# Antibody variants against rat complement C1q subunit B

The target is the C1q domain of complement C1q subcomponent subunit B from Rattus norvegicus.

Target sequence: KATQKVAFSALRTVNSALRPNQAIRFEKVITNVNDNYEPRSGKFTCKVPGLYYFTYHASSRGNLCVNIVRGRDRDRMQKVLTFCDYAQNTFQVTTGGVVLKLEQEEVVHLQATDKNSLLGVEGANSIFTGFLLFPDMDV

Starting antibody Fv, numbered sequentially along each chain: VH: QVQLVQSGAEVKKPGASVKVSCKASGYTFTDSEINWVRQAPGQGLEWMGDINIGDGEIQYDKKFQGRVTMTRDTSISTAYMELSRLRSDDTAVYYCARLPSPDSDEPDIQVWGQGTTVTVSS VL: DIQMTQSPSFLSASVGDRVTITCRASQGVSKKLAWYQQKPEKAPKRLIYAASTLDSGVPSRFSGSGSGTEFTLTISSLQPEDFATYYCQQEYGWPYTFGQGTKLEIK

A model of the two together, with the target as the first chain:
């Protein structure tokens, strides 16, 4: 195909409470080329198999642990990566990133934990970003 | 059948609050979102916000931030919208509308409540 | 916020006419666009979602097209029950804004 462009970046602009294991919604879309990212769910779904880069920057004023998860089955998501920030009364930015080889229909999202002090306001943005590095050509 | 039934018309004075209810039936309430939309007399539709019923997450239009509160009570399948510090330009018909959650297995069927007229006058 | 502008704001047409209503977004909304019909004293009714997918029970004379910033709703042969106000709504990003509406009247 002439166009294998996949990229998204979305902000979270609300401070509503997150539950453990909840997919974290980043509802304000900056970029969503090929519409693989669904802001109402916070989930990226792979349509073009290949290598992808995902990263997030999460503002916090407390304890925050965020998982990056992947899988095909909503009930059986694999935890790929966890980053934690264990601070009290201190503004911090927690970040994580990973390159993943994805098959068609695999889903990637950020997942909340019981350490869920996530901010999403002007001046303390939280963002989730992903894009295709290299499509699979043979598989 | 899938149905949203809203509370009755209200007449309020400026500065008061109004709370509109929206009772759902005929579908899995927790696998849905409720959107609130209003329409002033002779005017177009204005999106106010939504609430995800399963997890309680809310989005408000900035113009209503600080005056609107959206809640739900899953035990009686009812969503609520409360608008405070009412002004005469808040006179409108207020609608609730159902959307299935993005992860839901239910069909993408949109249903609207019948509307609740709120009149704000001295 | 994403601004949605409909054209025309007012349209006068006769039964049997083909009409087209356009909706322009201030930034790309992909195919995340819905069309609504509203009759006086009634709640809006969704006709089309995802830019071109006809809702269940909506007559085939209604069709939608477009992607990105330009969208159209077409009614191929107006019927008496089609005289109403029509709204587009983007569902790409909150706030999920509506167009200002197009009133379609009999002439």
């Amino acid at each position: 195909k002439a166009t294998q462009k996949v990229a998204f970046s979305a902000l979270r602009t609300v401070n509503s409470a997150l539950r453990p294991n909840q997919a974290i919604r980043f509802e304000k879309v900056i970029t969503n080329v090929n519409d693989n990212y669904e802001p109402r769910s916070g989930k990226f779904t792979c349509k073009v198999p290949g290598l992808y880069y995902f990263t997030y920057h999460a503002s916090s004023r407390g304890n925050l642990c965020v998982n990056i998860v992947r899988g095909r089955d909503r009930d059986r998501m694999q935890k790929v990566l966890t980053f934690c920030d264990y601070a009290q009364n201190t503004f911090q930015v927690t970040t994580g990133g990973v390159v993943l080889k994805l098959e068609q229909e695999e889903v990637v999202h950020l997942q909340a934990t019981d350490k869920n002090s996530l901010l999403g306001v002007e001046g303390a943005n939280s963002i989730f970003t992903g894009f295709l590095l290299f499509p699979d050509m043979d598989v | 059948q899938v149905q949203l039934v809203q509370s009755g018309a209200e007449v309020k004075k400026p500065g008061a609050s109004v709370k509109v209810s929206c009772k759902a039936s005929g579908y899995t309430f927790t696998d849905s979102e409720i959107n609130w939309v209003r329409q002033a007399p002779g005017q177009g539709l204005e999106w106010m916000g939504d609430i995800n019923i399963g997890d309680g997450e809310i989005q408000y239009d900035k113009k209503f931030q600080g005056r609107v509160t959206m809640t739900r009570d899953t035990s009686i399948s009812t969503a609520y919208m409360e608008l405070s510090r009412l002004r005469s330009d808040d006179t409108a018909v207020y609608y609730c509308a159902r959307l299935p959650s993005p992860d839901s297995d239910e069909p993408d069927i949109q249903v609207w409540g019948q509307g609740t007229t709120v009149t704000v006058s001295s | 916020d994403i601004q949605m502008t409909q054209s025309p704001s007012f349209l006068s047409a006769s039964v049997g006419d083909r009409v087209t209503i356009t909706c322009r977004a201030s930034q790309g909304v992909s195919k995340k666009l819905a069309w609504y019909q509203q009759k006086p004293e009634k709640a809006p009714k969704r006709l089309i979602y995802a830019a071109s997918t006809l809702d269940s029970g909506v007559p085939s004379r209604f069709s939608g097209s477009g992607s990105g910033t330009e969208f159209t709703l077409t009614i191929s042969s107006l019927q008496p029950e089609d005289f109403a106000t029509y709204y587009c709504q983007q569902e790409y990003g909150w706030p999920y804004t509506f167009g200002q509406g197009t009133k379609l009247e009999i002439k």

Every structure and outcome here is a computed prediction, and none has been checked by experiment.

## Design 1: light p.Lys31Asn

Light Lys31, in CDR-L1, only grazes target Asp35. Would p.Lys31Asn count as an affinity-maturing mutation?

Result: Yes, predicted affinity improves, and this design becomes the current lead. Asn31 makes no lasting contact, but heavy Leu99 now rests against target Arg40, and heavy Asp103 gains a salt bridge to target Arg74. The benefit may therefore be indirect.

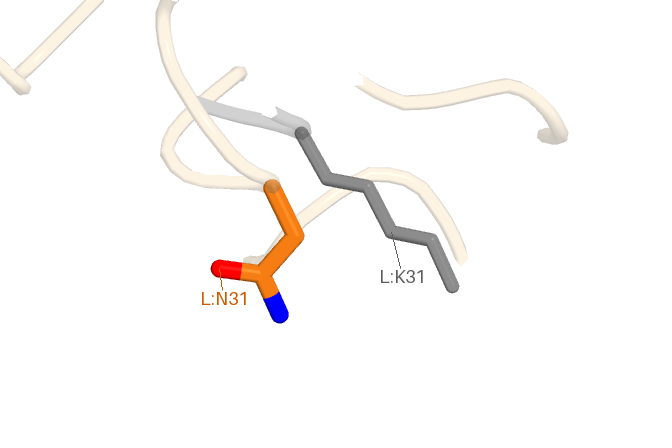
Light p.Lys31Asn, with the old side chain gray and the new one orange; target residues, blue in other close-ups, are too distant to draw. Dashes in these pictures mark polar contacts in a single prediction; the text goes by what most predictions agree on, which may be fewer bonds.

## Design 2: heavy p.Asp103Pro

Heavy Asp103, in CDR-H3, forms salt bridges with target Lys43 and Arg74, plus a backbone hydrogen bond to the latter. Gain, loss or no change from p.Asp103Pro?

Result: A large predicted loss. No reliable binding pose emerges. Proline removes the negative charge and constrains the backbone, and either could undo these contacts.

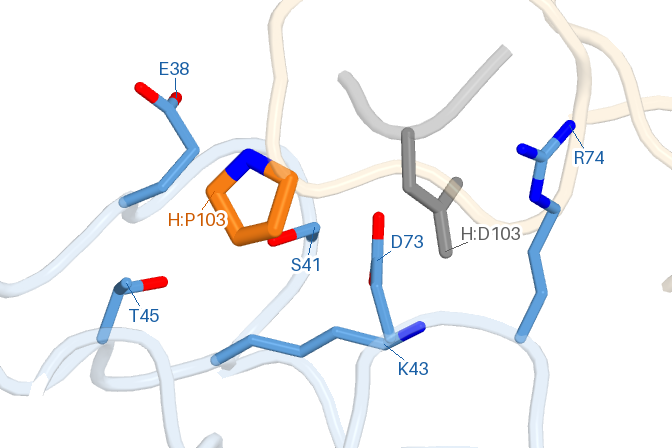
Heavy p.Asp103Pro among target residues including Glu38, Ser41, Lys43 and Arg74.

## Design 3: heavy p.Pro100Asn

Heavy Pro100, in CDR-H3, hydrogen-bonds to target Arg40 through its backbone. Does p.Pro100Asn cost us anything in binding?

Result: Yes, predicted binding drops steeply. The antibody cannot be placed with confidence. Asparagine could make the same backbone bond, so proline's likely contribution is to hold the loop in shape.

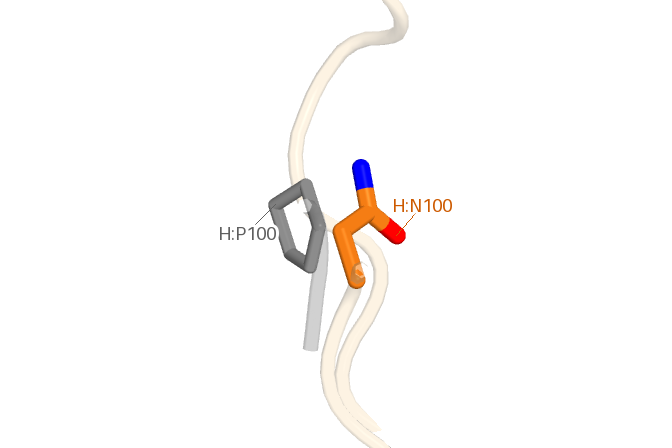
Heavy p.Pro100Asn, with no target residue near enough to draw.

## Design 4: heavy p.Ser101Glu

Heavy Ser101, also in CDR-H3, brushes target Arg40. How would p.Ser101Glu change engagement with the target?

Result: It greatly weakens modelled engagement. An acid near an arginine looks attractive, yet no dependable pose remains to explain the loss. Perhaps the longer side chain does not fit.

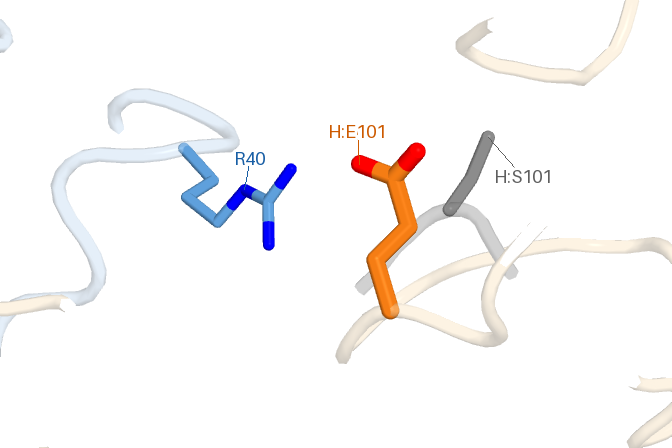
Heavy p.Ser101Glu beside target Arg40.

## Design 5: light p.Tyr96Asp

Light Tyr96, in CDR-L3, lies against target Arg40. True or false: p.Tyr96Asp makes a weaker binder?

Result: True, it is predicted to be much weaker. The bound arrangement becomes uncertain. Arginine's flat guanidinium group packs well against aromatic rings, and a small acid probably cannot replace that surface.

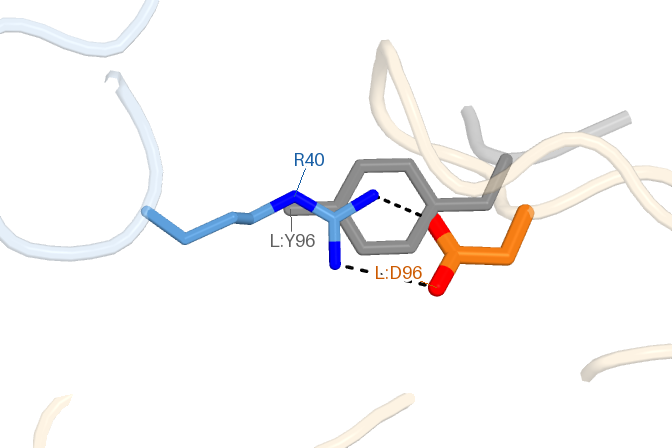
Light p.Tyr96Asp beside target Arg40.

## Design 6: heavy p.Glu33Tyr and p.Ser104Gln

Heavy Glu33, in CDR-H1, forms a salt bridge with target Arg40, while heavy Ser104, in CDR-H3, has no regular target partner. What happens to predicted affinity with p.Glu33Tyr and p.Ser104Gln?

Result: Predicted affinity falls sharply, leaving no trustworthy pose. The lost salt bridge is a plausible cause, although this design cannot separate the two mutations.

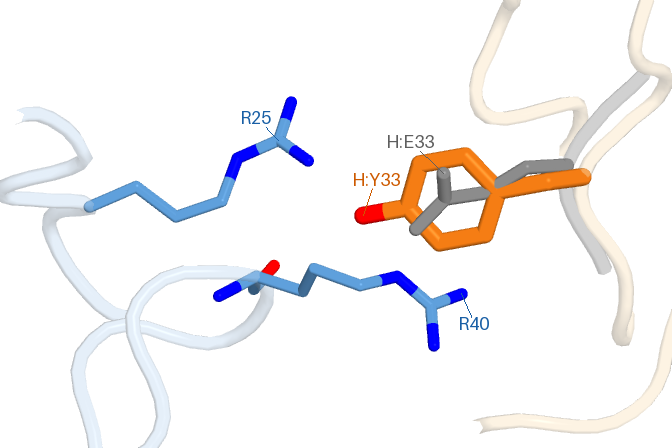
Heavy p.Glu33Tyr, overlaid on the current lead's pose, with target Arg25 and Arg40.

## Design 7: light p.Gly93Gln

Light Gly93, in CDR-L3, makes no consistent contact with the target. Would p.Gly93Gln be considered affinity-maturing?

Result: Yes, it raises predicted affinity and joins light Asn31 in the current lead. Gln93 hydrogen-bonds to the backbone of target Val29, probably giving the loop an extra anchor. Light Tyr92 also gains packing with target Pro39, and heavy Asp55 a backbone hydrogen bond to target Arg19. In exchange, heavy Pro102 loses its packing with target Glu38, and light Ser30 its hydrogen bond to target Asp35.

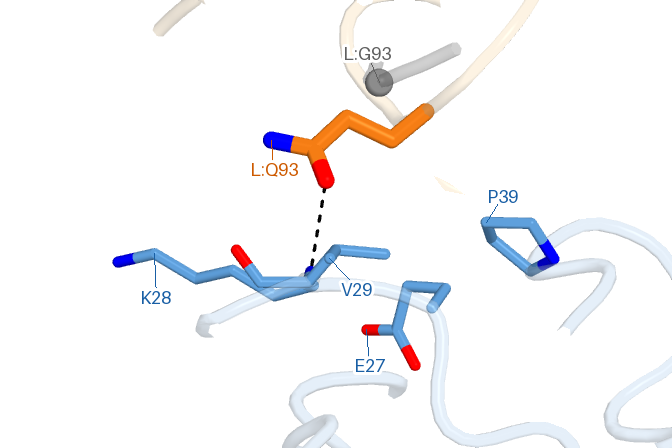
Light p.Gly93Gln with target Glu27, Lys28, Val29 and Pro39.

## Design 8: light p.Ser30Glu and p.Trp94Leu

Light Ser30, in CDR-L1, touches target Asp35, and light Trp94, in CDR-L3, leans on target Glu27. Gain, loss or no change from p.Ser30Glu with p.Trp94Leu?

Result: A severe loss in computed binding. No convincing complex forms. The new glutamate may repel target Asp35, and leucine offers less packing surface than tryptophan; either or both could be responsible.

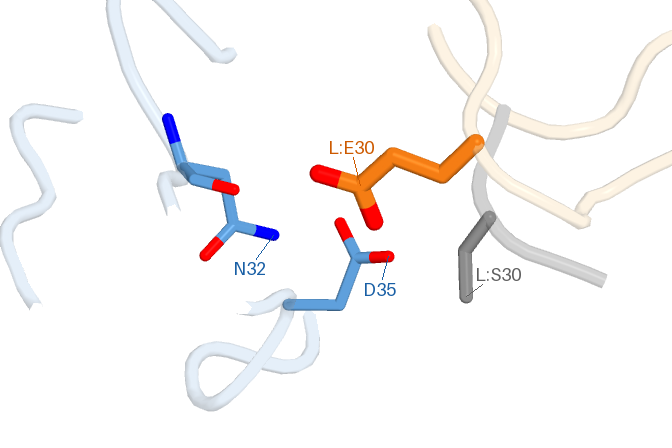
Light p.Ser30Glu, overlaid on the current lead's pose, with target Asn32 and Asp35.

## Design 9: heavy p.Glu33Gly

Heavy Glu33 still pairs its charge with target Arg40 in the current lead. Does p.Glu33Gly, on its own, cost us any binding?

Result: Yes, the predicted cost is large, and the pose is unresolved. Glycine removes both charge and reach, which suggests that this side chain is an important anchor, though added flexibility could also contribute.

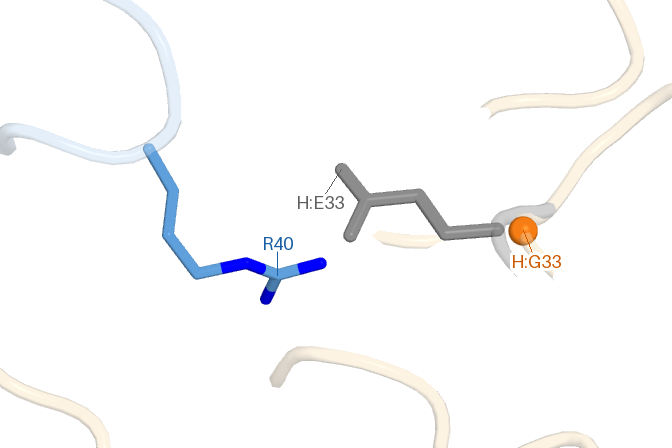
Heavy p.Glu33Gly, overlaid on the current lead's pose, with target Arg40.

## Design 10: heavy p.Gly56Leu and p.Asp105Gln

Heavy Gly56, in CDR-H2, has no stable target contact, whereas heavy Asp105, in CDR-H3, forms a salt bridge with target Arg74. How would p.Gly56Leu and p.Asp105Gln change engagement?

Result: Together they weaken predicted engagement drastically. No pose is reliable. Glutamine cannot preserve the ion pair, and leucine may strain a turn suited to glycine, but their separate effects are unknown.

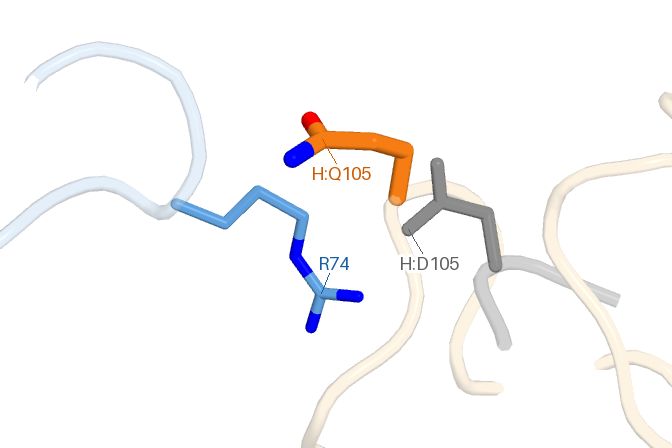
Heavy p.Asp105Gln beside target Arg74.

## Design 11: light p.Glu91Ile and p.Tyr96Phe

In CDR-L3, light Glu91 just reaches target Arg40, and light Tyr96 packs against it. True or false: p.Glu91Ile with p.Tyr96Phe makes a weaker binder?

Result: False, it is predicted to bind more strongly, and both mutations enter the current lead. Ile91 and Phe96 contact target Arg40 much as their predecessors do, while light Trp94 gains packing with target Arg25 and Arg40. Heavy Asp55 gives up its bond to target Arg19, and heavy Glu57 its packing with target Arg25. A less polar surface may fit better around target Arg40, but neither mutation can take the credit alone.

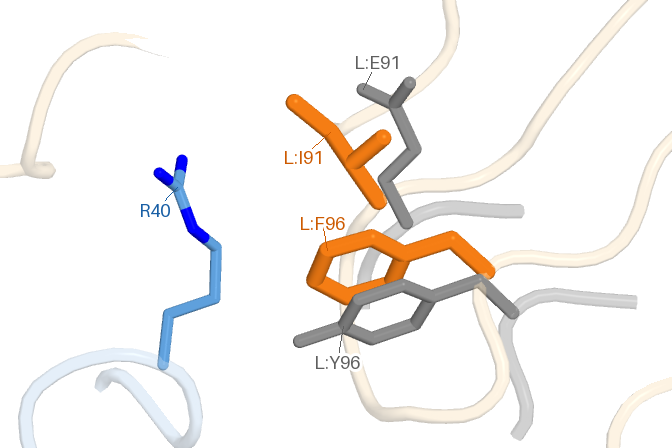
Light p.Glu91Ile and p.Tyr96Phe with target Arg40.

## Design 12: heavy p.Leu99Gln

Heavy Leu99, in CDR-H3, rests against target Arg40. How does predicted affinity respond to p.Leu99Gln?

Result: Predicted affinity falls. Gln99 only skims the arginine, light Tyr92 loses its packing with target Pro39, and light Trp94 its packing with target Arg25. Heavy Glu57 regains packing with target Arg25, and light Ser30 its hydrogen bond to target Asp35, but these apparently do not make up for leucine's nonpolar support.

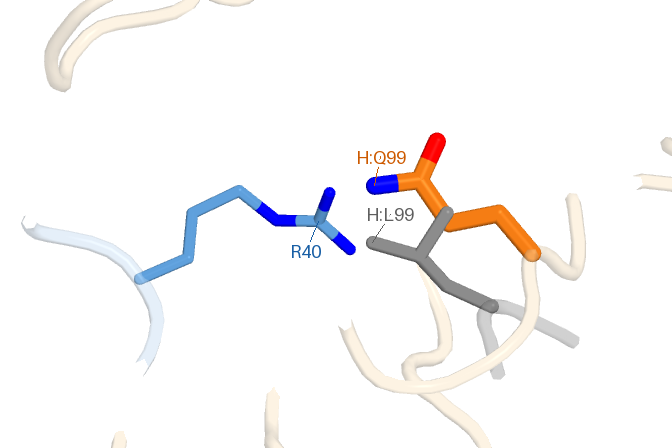
Heavy p.Leu99Gln beside target Arg40.

## Design 13: light p.Gln93Asp

Light Gln93 hydrogen-bonds to the backbone of target Val29 and touches target Pro39. Would p.Gln93Asp mature affinity?

Result: No, it badly erodes predicted affinity, and no clear pose remains. Aspartate is shorter and its side chain cannot donate a hydrogen bond. Since glycine here supports a pose without that bond, the charge may also hurt, perhaps by repelling target Glu27.

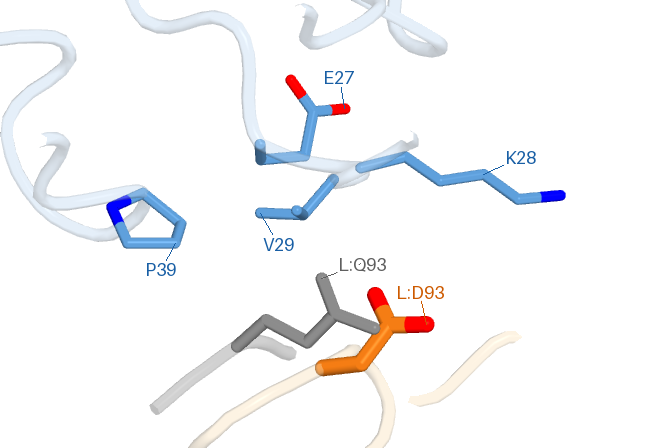
Light p.Gln93Asp, overlaid on the current lead's pose, with target Glu27, Lys28, Val29 and Pro39.

## Design 14: heavy p.Asn52His and light p.Trp94Phe

Heavy Asn52, in CDR-H2, lightly contacts target Arg25, while light Trp94 spans target Arg25, Glu27 and Arg40. Gain, loss or no change from p.Asn52His with p.Trp94Phe?

Result: Essentially no predicted change, so the current lead stays. Heavy His52 packs against target Arg25, whereas light Phe94 keeps only target Glu27. Heavy Glu57 adds packing with target Arg25, and heavy Gln59 and light Ser30 hydrogen-bond to target Glu27 and Asp35, respectively. The gains may offset the smaller ring.

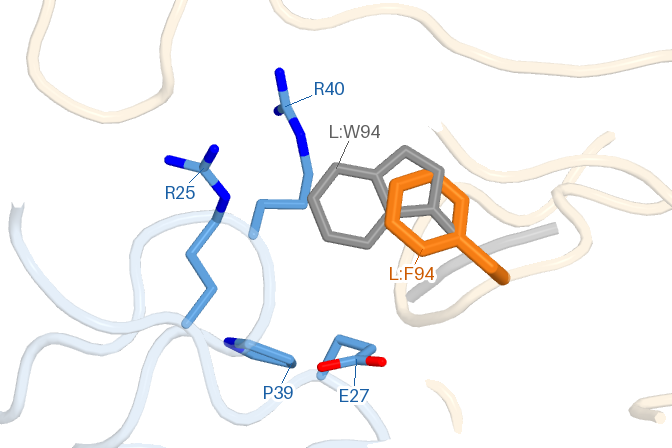
Light p.Trp94Phe with target Arg25, Glu27, Pro39 and Arg40.

## Design 15: heavy p.Asp31Gly

Heavy Asp31, in CDR-H1, makes glancing contact with target Arg74. Does p.Asp31Gly cost us anything?

Result: No appreciable cost; predicted binding holds, and the current lead is retained. Gly31 has no persistent target contact, suggesting that this peripheral acid contributes little.

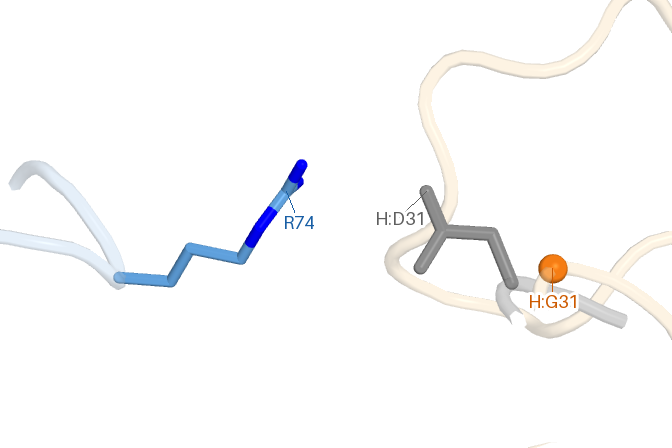
Heavy p.Asp31Gly beside target Arg74.

## Design 16: heavy p.Glu33Gln

Heavy Glu33 forms its salt bridge with target Arg40. How would p.Glu33Gln, similar in size but neutral, change engagement?

Result: It weakens modelled engagement and is not kept. Gln33 still hydrogen-bonds to the arginine, which may explain why the loss is milder than with glycine. Both reach and charge appear to matter.

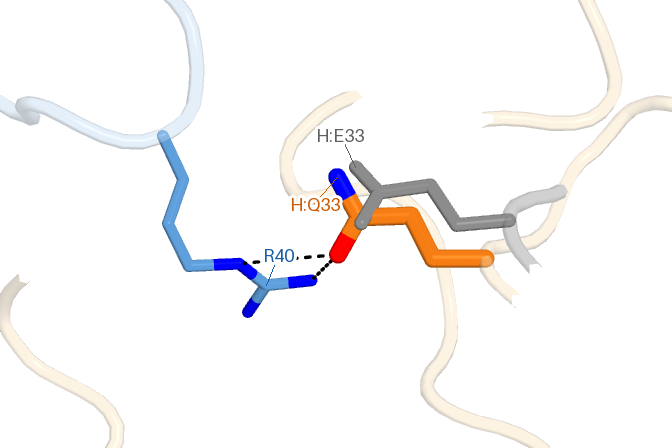
Heavy p.Glu33Gln beside target Arg40.

## The best design and what the target favors

Design 11 is the best overall, with a confidently modelled interface and far better predicted binding than the start. It carries light p.Lys31Asn, p.Glu91Ile, p.Gly93Gln and p.Tyr96Phe.

Final sequence: VH: QVQLVQSGAEVKKPGASVKVSCKASGYTFTDSEINWVRQAPGQGLEWMGDINIGDGEIQYDKKFQGRVTMTRDTSISTAYMELSRLRSDDTAVYYCARLPSPDSDEPDIQVWGQGTTVTVSS VL: DIQMTQSPSFLSASVGDRVTITCRASQGVSNKLAWYQQKPEKAPKRLIYAASTLDSGVPSRFSGSGSGTEFTLTISSLQPEDFATYYCQQIYQWPFTFGQGTKLEIK

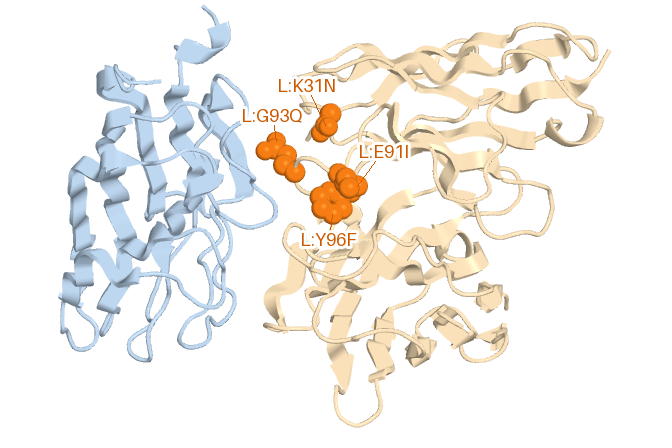
The final complex, with the target pale blue, the antibody pale orange and the side chains that differ from the start as orange spheres.

The predictions favor surrounding target Arg40 with both charge and nonpolar surface: glutamate at heavy 33, leucine at heavy 99 and an aromatic ring at light 96, best as phenylalanine together with light Ile91. They also favor proline at heavy 100, probably for loop shape, and glutamine at light 93 to reach the backbone of target Val29. Light 94 suits tryptophan, with phenylalanine tolerated alongside heavy His52.

Complementary charges carry much of the remaining modelled interface. Heavy Asp103 pairs with target Lys43 and Arg74. Heavy Asp55 and Glu57 meet target Arg25, the glutamate also reaches target Arg12, and light Lys32 meets target Glu38, although no mutation tests those three antibody positions.

The predictions disfavor removing the acids at heavy 33 and 103, or trading heavy Leu99 for a polar residue. They also disfavor new acids at heavy 101, light 93 and light 96: even on this arginine-rich surface, negative charge seems to help only where it is precisely placed.